User: The target is a DNA-binding MarR family transcriptional regulator.

Target sequence: MADKDALSPSFFPLSEGFRSRDYPFYWIARLNAKYSADMDALLKPRGLSSSKWRVLMILHEHGRLSMSDIAIHTVAKLSTITKIVYKMQEAELVVTAPSDEDRRVTEVVLTEQGEEYLEVAREMTHRLVEKAFHGLDAEEIVTLNRCLGKIFNNLNSI

Starting binder sequence: GPTSEELYGMLKAMFDRKRDKRKAQKRLAAGGRRSEKIERELEELKAEFRRVLKQFKAALRAE

This is the structural model for those sequences.
Amino acid sequence: MADKDALSPSFFPLSEGFRSRDYPFYWIARLNAKYSADMDALLKPRGLSSSKWRVLMILHEHGRLSMSDIAIHTVAKLSTITKIVYKMQEAELVVTAPSDEDRRVTEVVLTEQGEEYLEVAREMTHRLVEKAFHGLDAEEIVTLNRCLGKIFNNLNSI
Amino acid sequence: GPTSEELYGMLKAMFDRKRDKRKAQKRLAAGGRRSEKIERELEELKAEFRRVLKQFKAALRAE
């Protein structure tokens, strides 16, 4: 028998019994802020930021991307990504080149050193992720991803 | 053995050394020259980087 609180009024701000801690978006905002701050505290003493971390990860996943595509994937302003990418090029972590198809478009690829740097960064950040998942099992994490993905898709549907 | 922080410092130093040697090699190539010494030093640094990285992974697991 489904609990009469399966879609409890407490999940909706309109309800008289609403509490912020029963609202998933309260936790999403707090988690994003805390995770970003903890990642920055871990990475910044070593010359990295959560933004640079995301750029490394996205380039590793997708290979070759334009500046604008990197900005979309990392949820960052194009001006911010441009500065980060050129700094990473100075450090030989990436190379940039005009697109063969549209020379106004700059494409970005990780170098071998960029891949090595990413490997180091993944090892440094692993413990933070283990800490965050402490007490959760695989089914809980899979369920969380599915629920967050469904909410995101609902917000994007016509 | 060394701590994960000490090992990270070594990895960072090797990143910087490899970058500097590649830039020196690039300047030589622009003048139509190459240095077997720089090439050999880069290969040695790459091998050492992989050894230190393995230690770094192990140190992080032990901590």

Reply: Every structure and outcome here reflects a computed prediction of the interface, not a laboratory measurement.

User: The first trial puts histidine in place of the binder's Phe15. What happens?

Reply: This is predicted to be very damaging compared with the starting design, our reference. Phe15, in the binder's first helix, lies against the target's Gln113, Glu116, Tyr117 and Val120, and its backbone hydrogen-bonds to Gln113. With histidine, no reliable bound arrangement emerges, suggesting that a smaller, more polar ring suits this patch poorly.

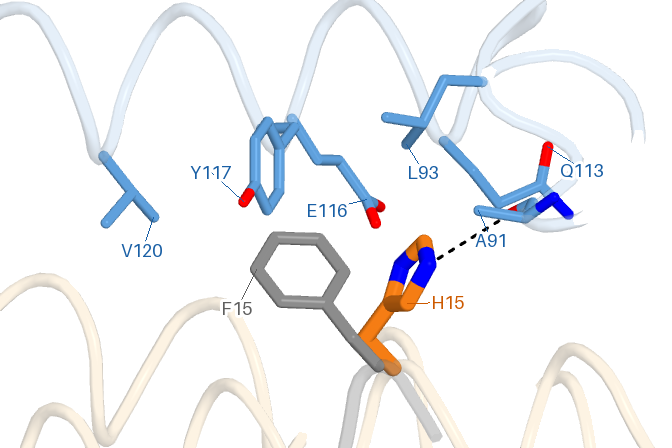
Histidine (orange) in place of Phe15 (gray), with target residues in blue, including Gln113, Glu116, Tyr117 and Val120. Each close-up shows one of several predicted models, with close polar atoms joined by dashes; the text counts only contacts that most of the models share.

User: What about histidine in place of Tyr8, together with tyrosine in place of Leu11?

Reply: The pair is predicted to impair binding severely. In the first helix, Tyr8 rests against the target's Arg46, Val120 and Met124 and hydrogen-bonds to the Arg46 backbone, while Leu11 also touches Val120. The variant cannot be placed on the target with confidence. Added polarity beside hydrophobic residues may be the cause, but neither mutation can be blamed individually.

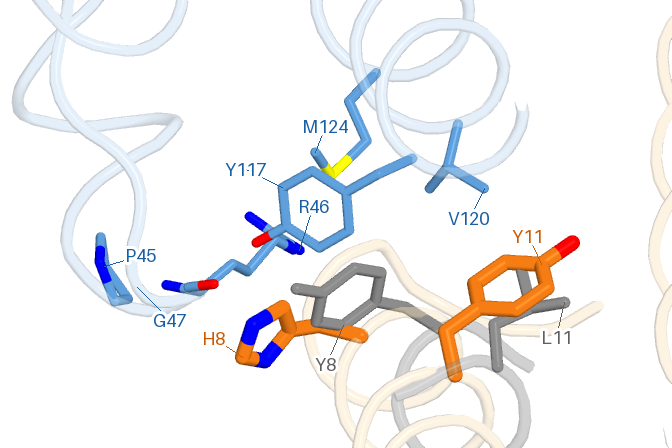
Histidine in place of Tyr8 and tyrosine in place of Leu11, overlaid on the earlier design's pose near the target's Arg46, Val120 and Met124.

User: And tyrosine in place of Phe15?

Reply: It is predicted to be highly damaging. Phenylalanine's fit against the target helix bearing Gln113 and Tyr117 gives way to an uncertain complex. Tyrosine adds only a hydroxyl, so the site seems to disfavor the extra polarity or length.

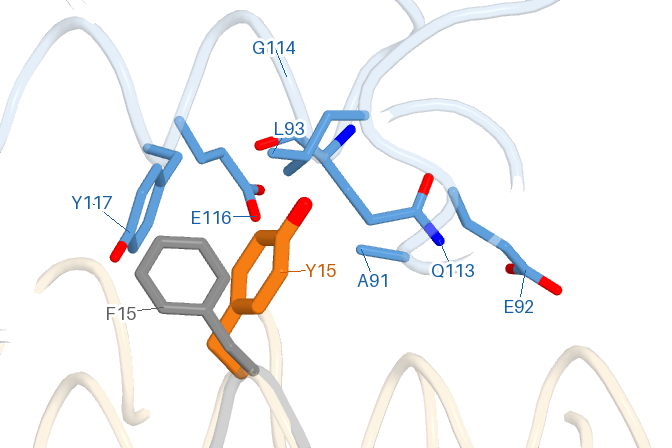
Tyrosine in place of Phe15, near the target's Leu93, Gln113 and Tyr117.

User: How does tryptophan in place of Arg19 fare?

Reply: Binding is predicted to be greatly impaired. Arg19 reaches from the first helix to the target's Ala91 and Glu92, whereas the tryptophan variant has no dependable placement. A rigid, bulky ring may be a poor substitute for a flexible, positive side chain beside this acidic stretch.

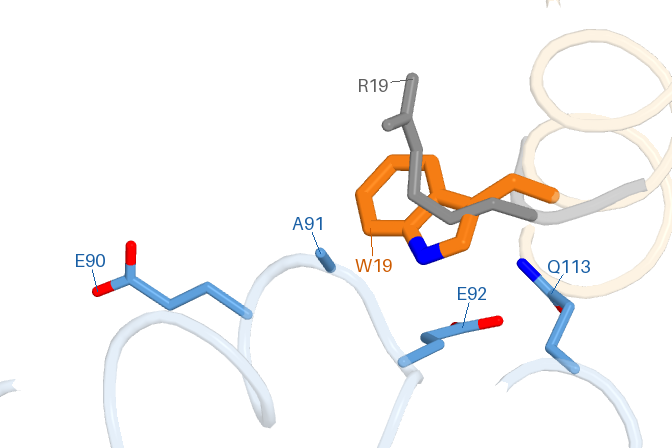
Tryptophan in place of Arg19, beside the target's Glu90, Ala91 and Glu92.

User: What does tyrosine in place of Arg22 do?

Reply: It is predicted to improve binding greatly, and this variant becomes the reference. Arg22, in the first helix, forms a salt bridge with the target's Glu92 and both touches and hydrogen-bonds to Gln113. Tyrosine gives up those polar bonds and lies against both residues. Meanwhile, the binder's Lys26 pairs with Glu92, and its Lys18 gains contact with Gln113. The ring plausibly supplies a broader packing surface while lysine takes over the charge pairing.

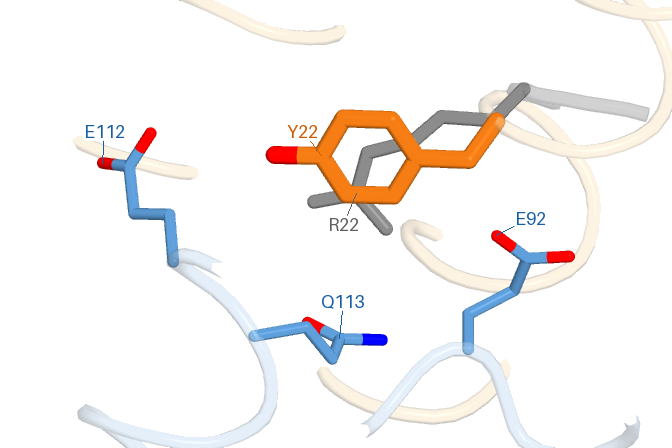
Tyrosine in place of Arg22, with the target's Glu92, Glu112 and Gln113.

User: With Tyr22 carried forward, what about phenylalanine in place of Tyr8?

Reply: The mutation is predicted to be tolerated, with no clear gain, so the reference stays. The ring still meets the target's Arg46, Val120 and Met124, and the lost hydrogen bond to the Arg46 backbone appears dispensable. Elsewhere, the target's Glu119 gains a salt bridge with the binder's Arg50 and loses packing with its Lys57.

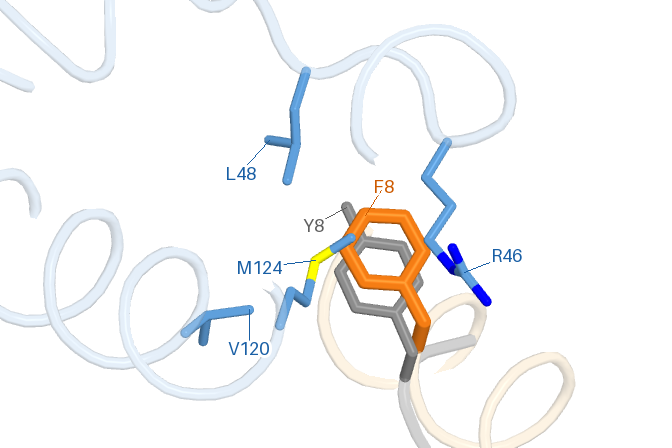
Phenylalanine in place of Tyr8, among the target's Arg46, Val120 and Met124.

User: How does histidine in place of Phe15 fare on this reference?

Reply: It is predicted to be damaging. Histidine keeps phenylalanine's contacts with the target's Gln113 and Tyr117 and even adds a hydrogen bond to the Gln113 backbone. However, the binder's Tyr22 and Lys57 stop resting on the target's Glu92 and Glu119, respectively. An extra hydrogen bond apparently does not make up for a less hydrophobic ring.

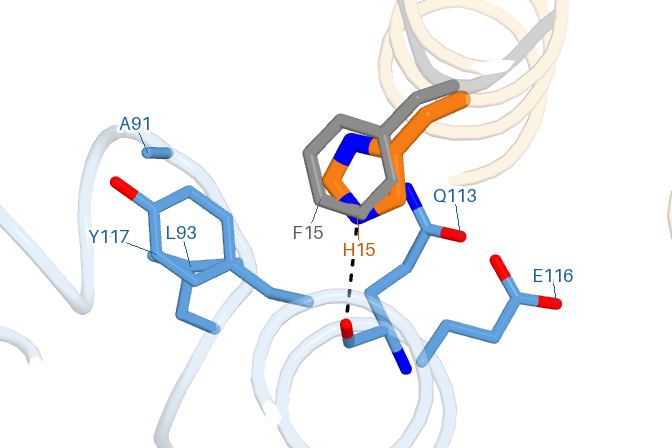
Histidine in place of Phe15, near the target's Gln113, Glu116 and Tyr117.

User: And tryptophan in place of Leu11?

Reply: This is predicted to impair binding. Leucine touches the target's Val120, and tryptophan reaches Tyr117 as well. The binder's Tyr22 trades packing against the target's Glu92 for a hydrogen bond to Glu112, and its Lys57 trades packing against Glu119 for a salt bridge with Glu123. The large ring may shift the interface unfavorably, though the contacts give no clear explanation.

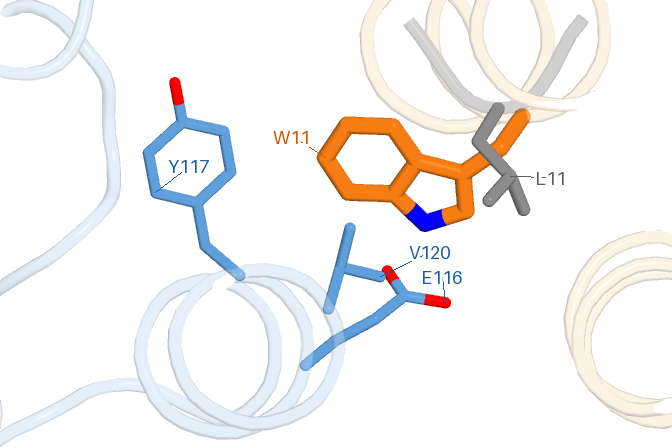
Tryptophan in place of Leu11, beside the target's Glu116, Tyr117 and Val120.

User: What happens with asparagine in place of Phe15?

Reply: The prediction is a severe impairment of binding. Where phenylalanine sits against the target's Gln113 and Tyr117, asparagine leaves the binder without a convincing docked position. A small polar amide probably cannot replace that nonpolar surface.

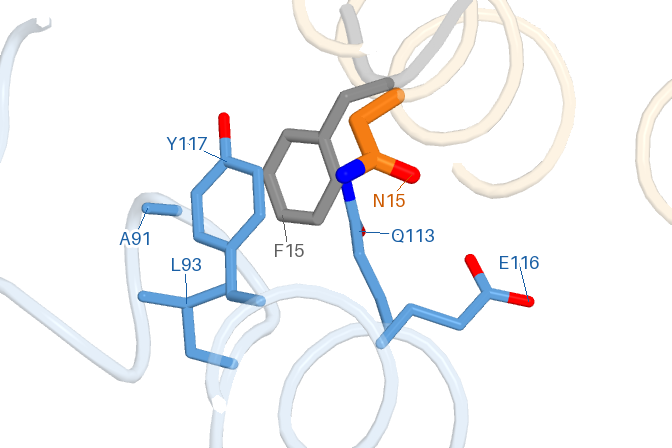
Asparagine in place of Phe15, near the target's Leu93, Gln113 and Tyr117.

User: What about histidine in place of Lys18?

Reply: It is predicted to be very damaging. Lys18, in the first helix, leans on the target's Gln113 and forms a salt bridge with Glu116. With histidine, the modelled complex is unreliable. Being shorter and mostly uncharged, histidine likely lacks both the reach and the charge for that role.

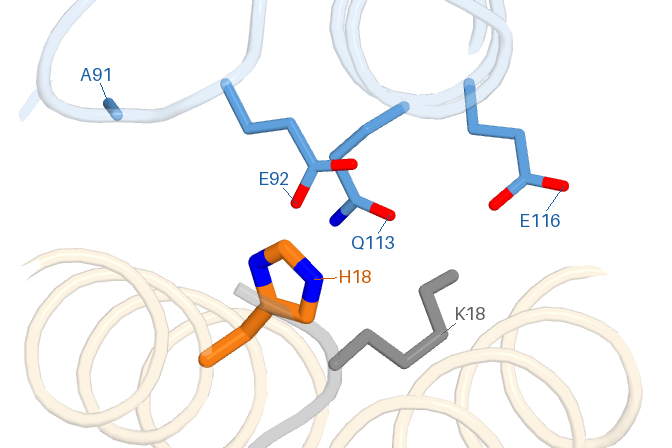
Histidine in place of Lys18, with the target's Gln113 and Glu116.

User: And aspartate in place of Tyr22?

Reply: Aspartate is predicted to impair binding sharply. Tyrosine covers the target's Glu92 and Gln113, but aspartate only grazes Gln113. The binder's Lys18 also loses contact with Gln113, although its Phe49 reaches the target's Val120. Lost packing and a negative charge near the target's glutamates are both plausible causes.

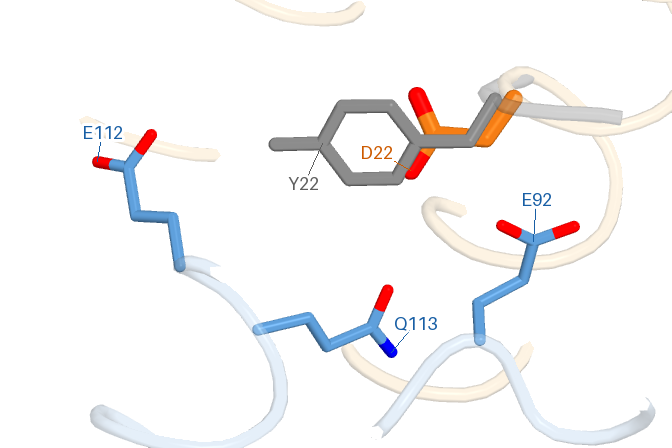
Aspartate in place of Tyr22, near the target's Glu92, Glu112 and Gln113.

User: How does methionine in place of Lys12 fare?

Reply: It is predicted to be advantageous, and Met12 joins Tyr22 in the reference. Lys12, in the first helix, has no consistent contact with the target, whereas methionine settles against the target's Tyr117. Its flexible, nonpolar side chain suits an aromatic neighbor and probably extends the hydrophobic patch around the binder's Phe15.

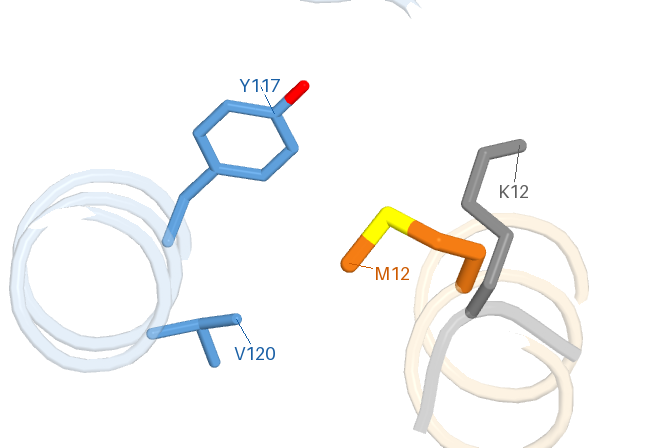
Methionine in place of Lys12, beside the target's Tyr117 and Val120.

User: What about methionine in place of Phe49, along with aspartate in place of Glu63?

Reply: Together they are predicted to be highly damaging. Phe49, in the second helix, presses against the target's Glu116, which methionine hardly reaches. Glu63, at the binder's tail, makes a backbone hydrogen bond to the target's Arg127, while aspartate holds no lasting contact. Both sites lose something, so this trial cannot separate their effects.

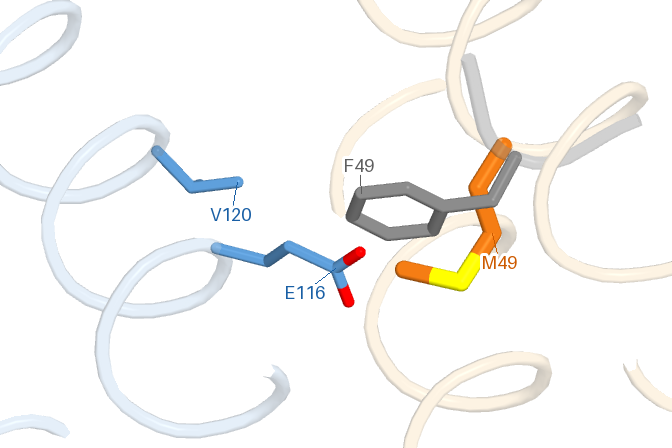
Methionine in place of Phe49, near the target's Glu116 and Val120.

User: And tyrosine in place of Phe15, with histidine in place of Lys23?

Reply: This combination is predicted to impair binding greatly. Tyr15 keeps packing against the target's Gln113 and Tyr117, adds Leu93 and hydrogen-bonds to the Tyr117 backbone. However, it loses Glu116, Val120 and the hydrogen bond to Gln113, and the binder's Leu11 also leaves Val120. Farther along the first helix, His23 keeps lysine's hydrogen bond to the target's Glu90 backbone and adds one to Glu92, but loses the salt bridge and packing with Glu90. The earlier trial of Tyr15 alone makes it a likely contributor, while the effect of His23 remains unknown.

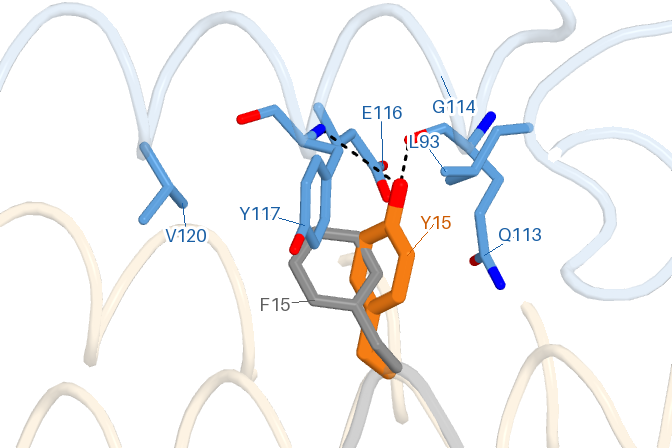
Tyrosine in place of Phe15, among the target's Leu93, Gln113, Tyr117 and Val120.

User: What does lysine in place of Phe49 do?

Reply: It is predicted to be severely damaging. Lysine still lies against the target's Glu116 and adds a salt bridge with it, while the binder's Lys23 loses its bridge to the target's Glu90. These contacts hardly explain so large an effect. Phenylalanine's hydrophobic bulk may support the interface, or the binder's own fold, in a way that a charge pair cannot.

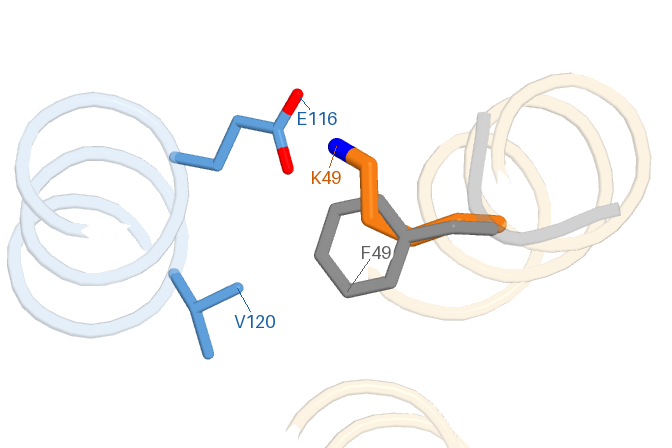
Lysine in place of Phe49, with the target's Glu116 and Val120.

User: How about aspartate in place of Glu5, plus phenylalanine in place of Tyr8?

Reply: The pair is predicted to be tolerated, about level with the reference, and is not carried forward. Early in the first helix, aspartate preserves glutamate's salt bridge with the target's Arg46. Phe8 keeps the ring's packing without the hydrogen bond, and the binder's Phe56 loses contact with the target's Val120. Retaining the charge and the ring seems sufficient here.

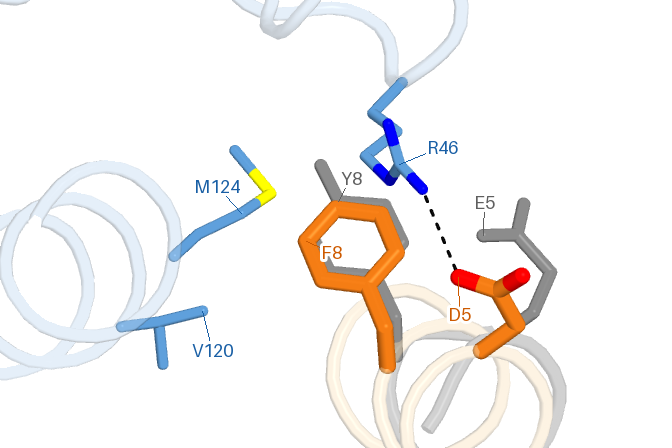
Aspartate in place of Glu5 and phenylalanine in place of Tyr8, near the target's Arg46, Val120 and Met124.

User: And phenylalanine in place of Tyr8, with asparagine in place of Met14?

Reply: These are predicted to improve binding, and both enter the reference. Phe8 again drops the hydrogen bond but stays against the target's Arg46, Val120 and Met124. Position 14, in the first helix, has no steady partner on the target before or after. In the second helix, Lys46 gains packing with the target's Glu112 and Phe49 with Val120, while Phe56 loses Val120. The earlier neutral trials with Phe8 hint at an indirect role for Asn14, but it is never tested alone, so the gain belongs to the pair.

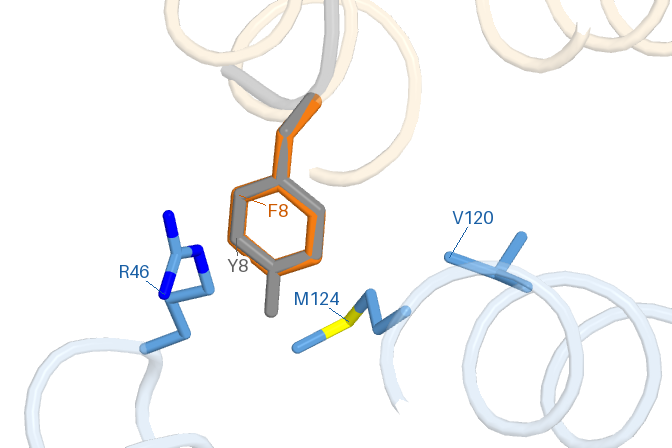
Phenylalanine in place of Tyr8, beside the target's Arg46, Val120 and Met124.

User: Which design is best overall?

Reply: It has phenylalanine in place of Tyr8, methionine in place of Lys12, asparagine in place of Met14 and tyrosine in place of Arg22. It is predicted to bind far better than the starting design, with a confidently modelled interface.

Final binder sequence: GPTSEELFGMLMANFDRKRDKYKAQKRLAAGGRRSEKIERELEELKAEFRRVLKQFKAALRAE

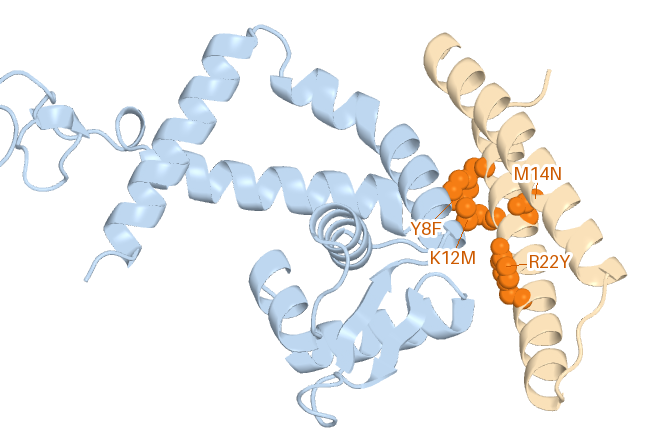
The whole final complex, with the target pale blue, the binder pale orange and the side chains that differ from the start as orange spheres.

User: What does this target want from a binder?

Reply: The predictions favor a nonpolar center facing the target's Tyr117, Val120 and Met124. On the binder, that means phenylalanine at 15 and 49, phenylalanine or tyrosine at 8, leucine at 11 and methionine at 12. Tyrosine is preferred at 22, against the target's Glu92 and Gln113.

Around this center, the modelled charges are complementary. The binder's Lys18 pairs with the target's Glu116, and either acidic residue at binder position 5 pairs with the target's Arg46. The binder's Lys23, Lys26, Lys46, Arg50 and Lys57 also meet target glutamates, though none is tested alone.

The predictions disfavor more polar side chains at binder position 15, tryptophan at 11 or 19, histidine at 18, aspartate at 22 and lysine at 49. Above all, they favor keeping the central phenylalanines, even when a replacement offers a new hydrogen bond or salt bridge.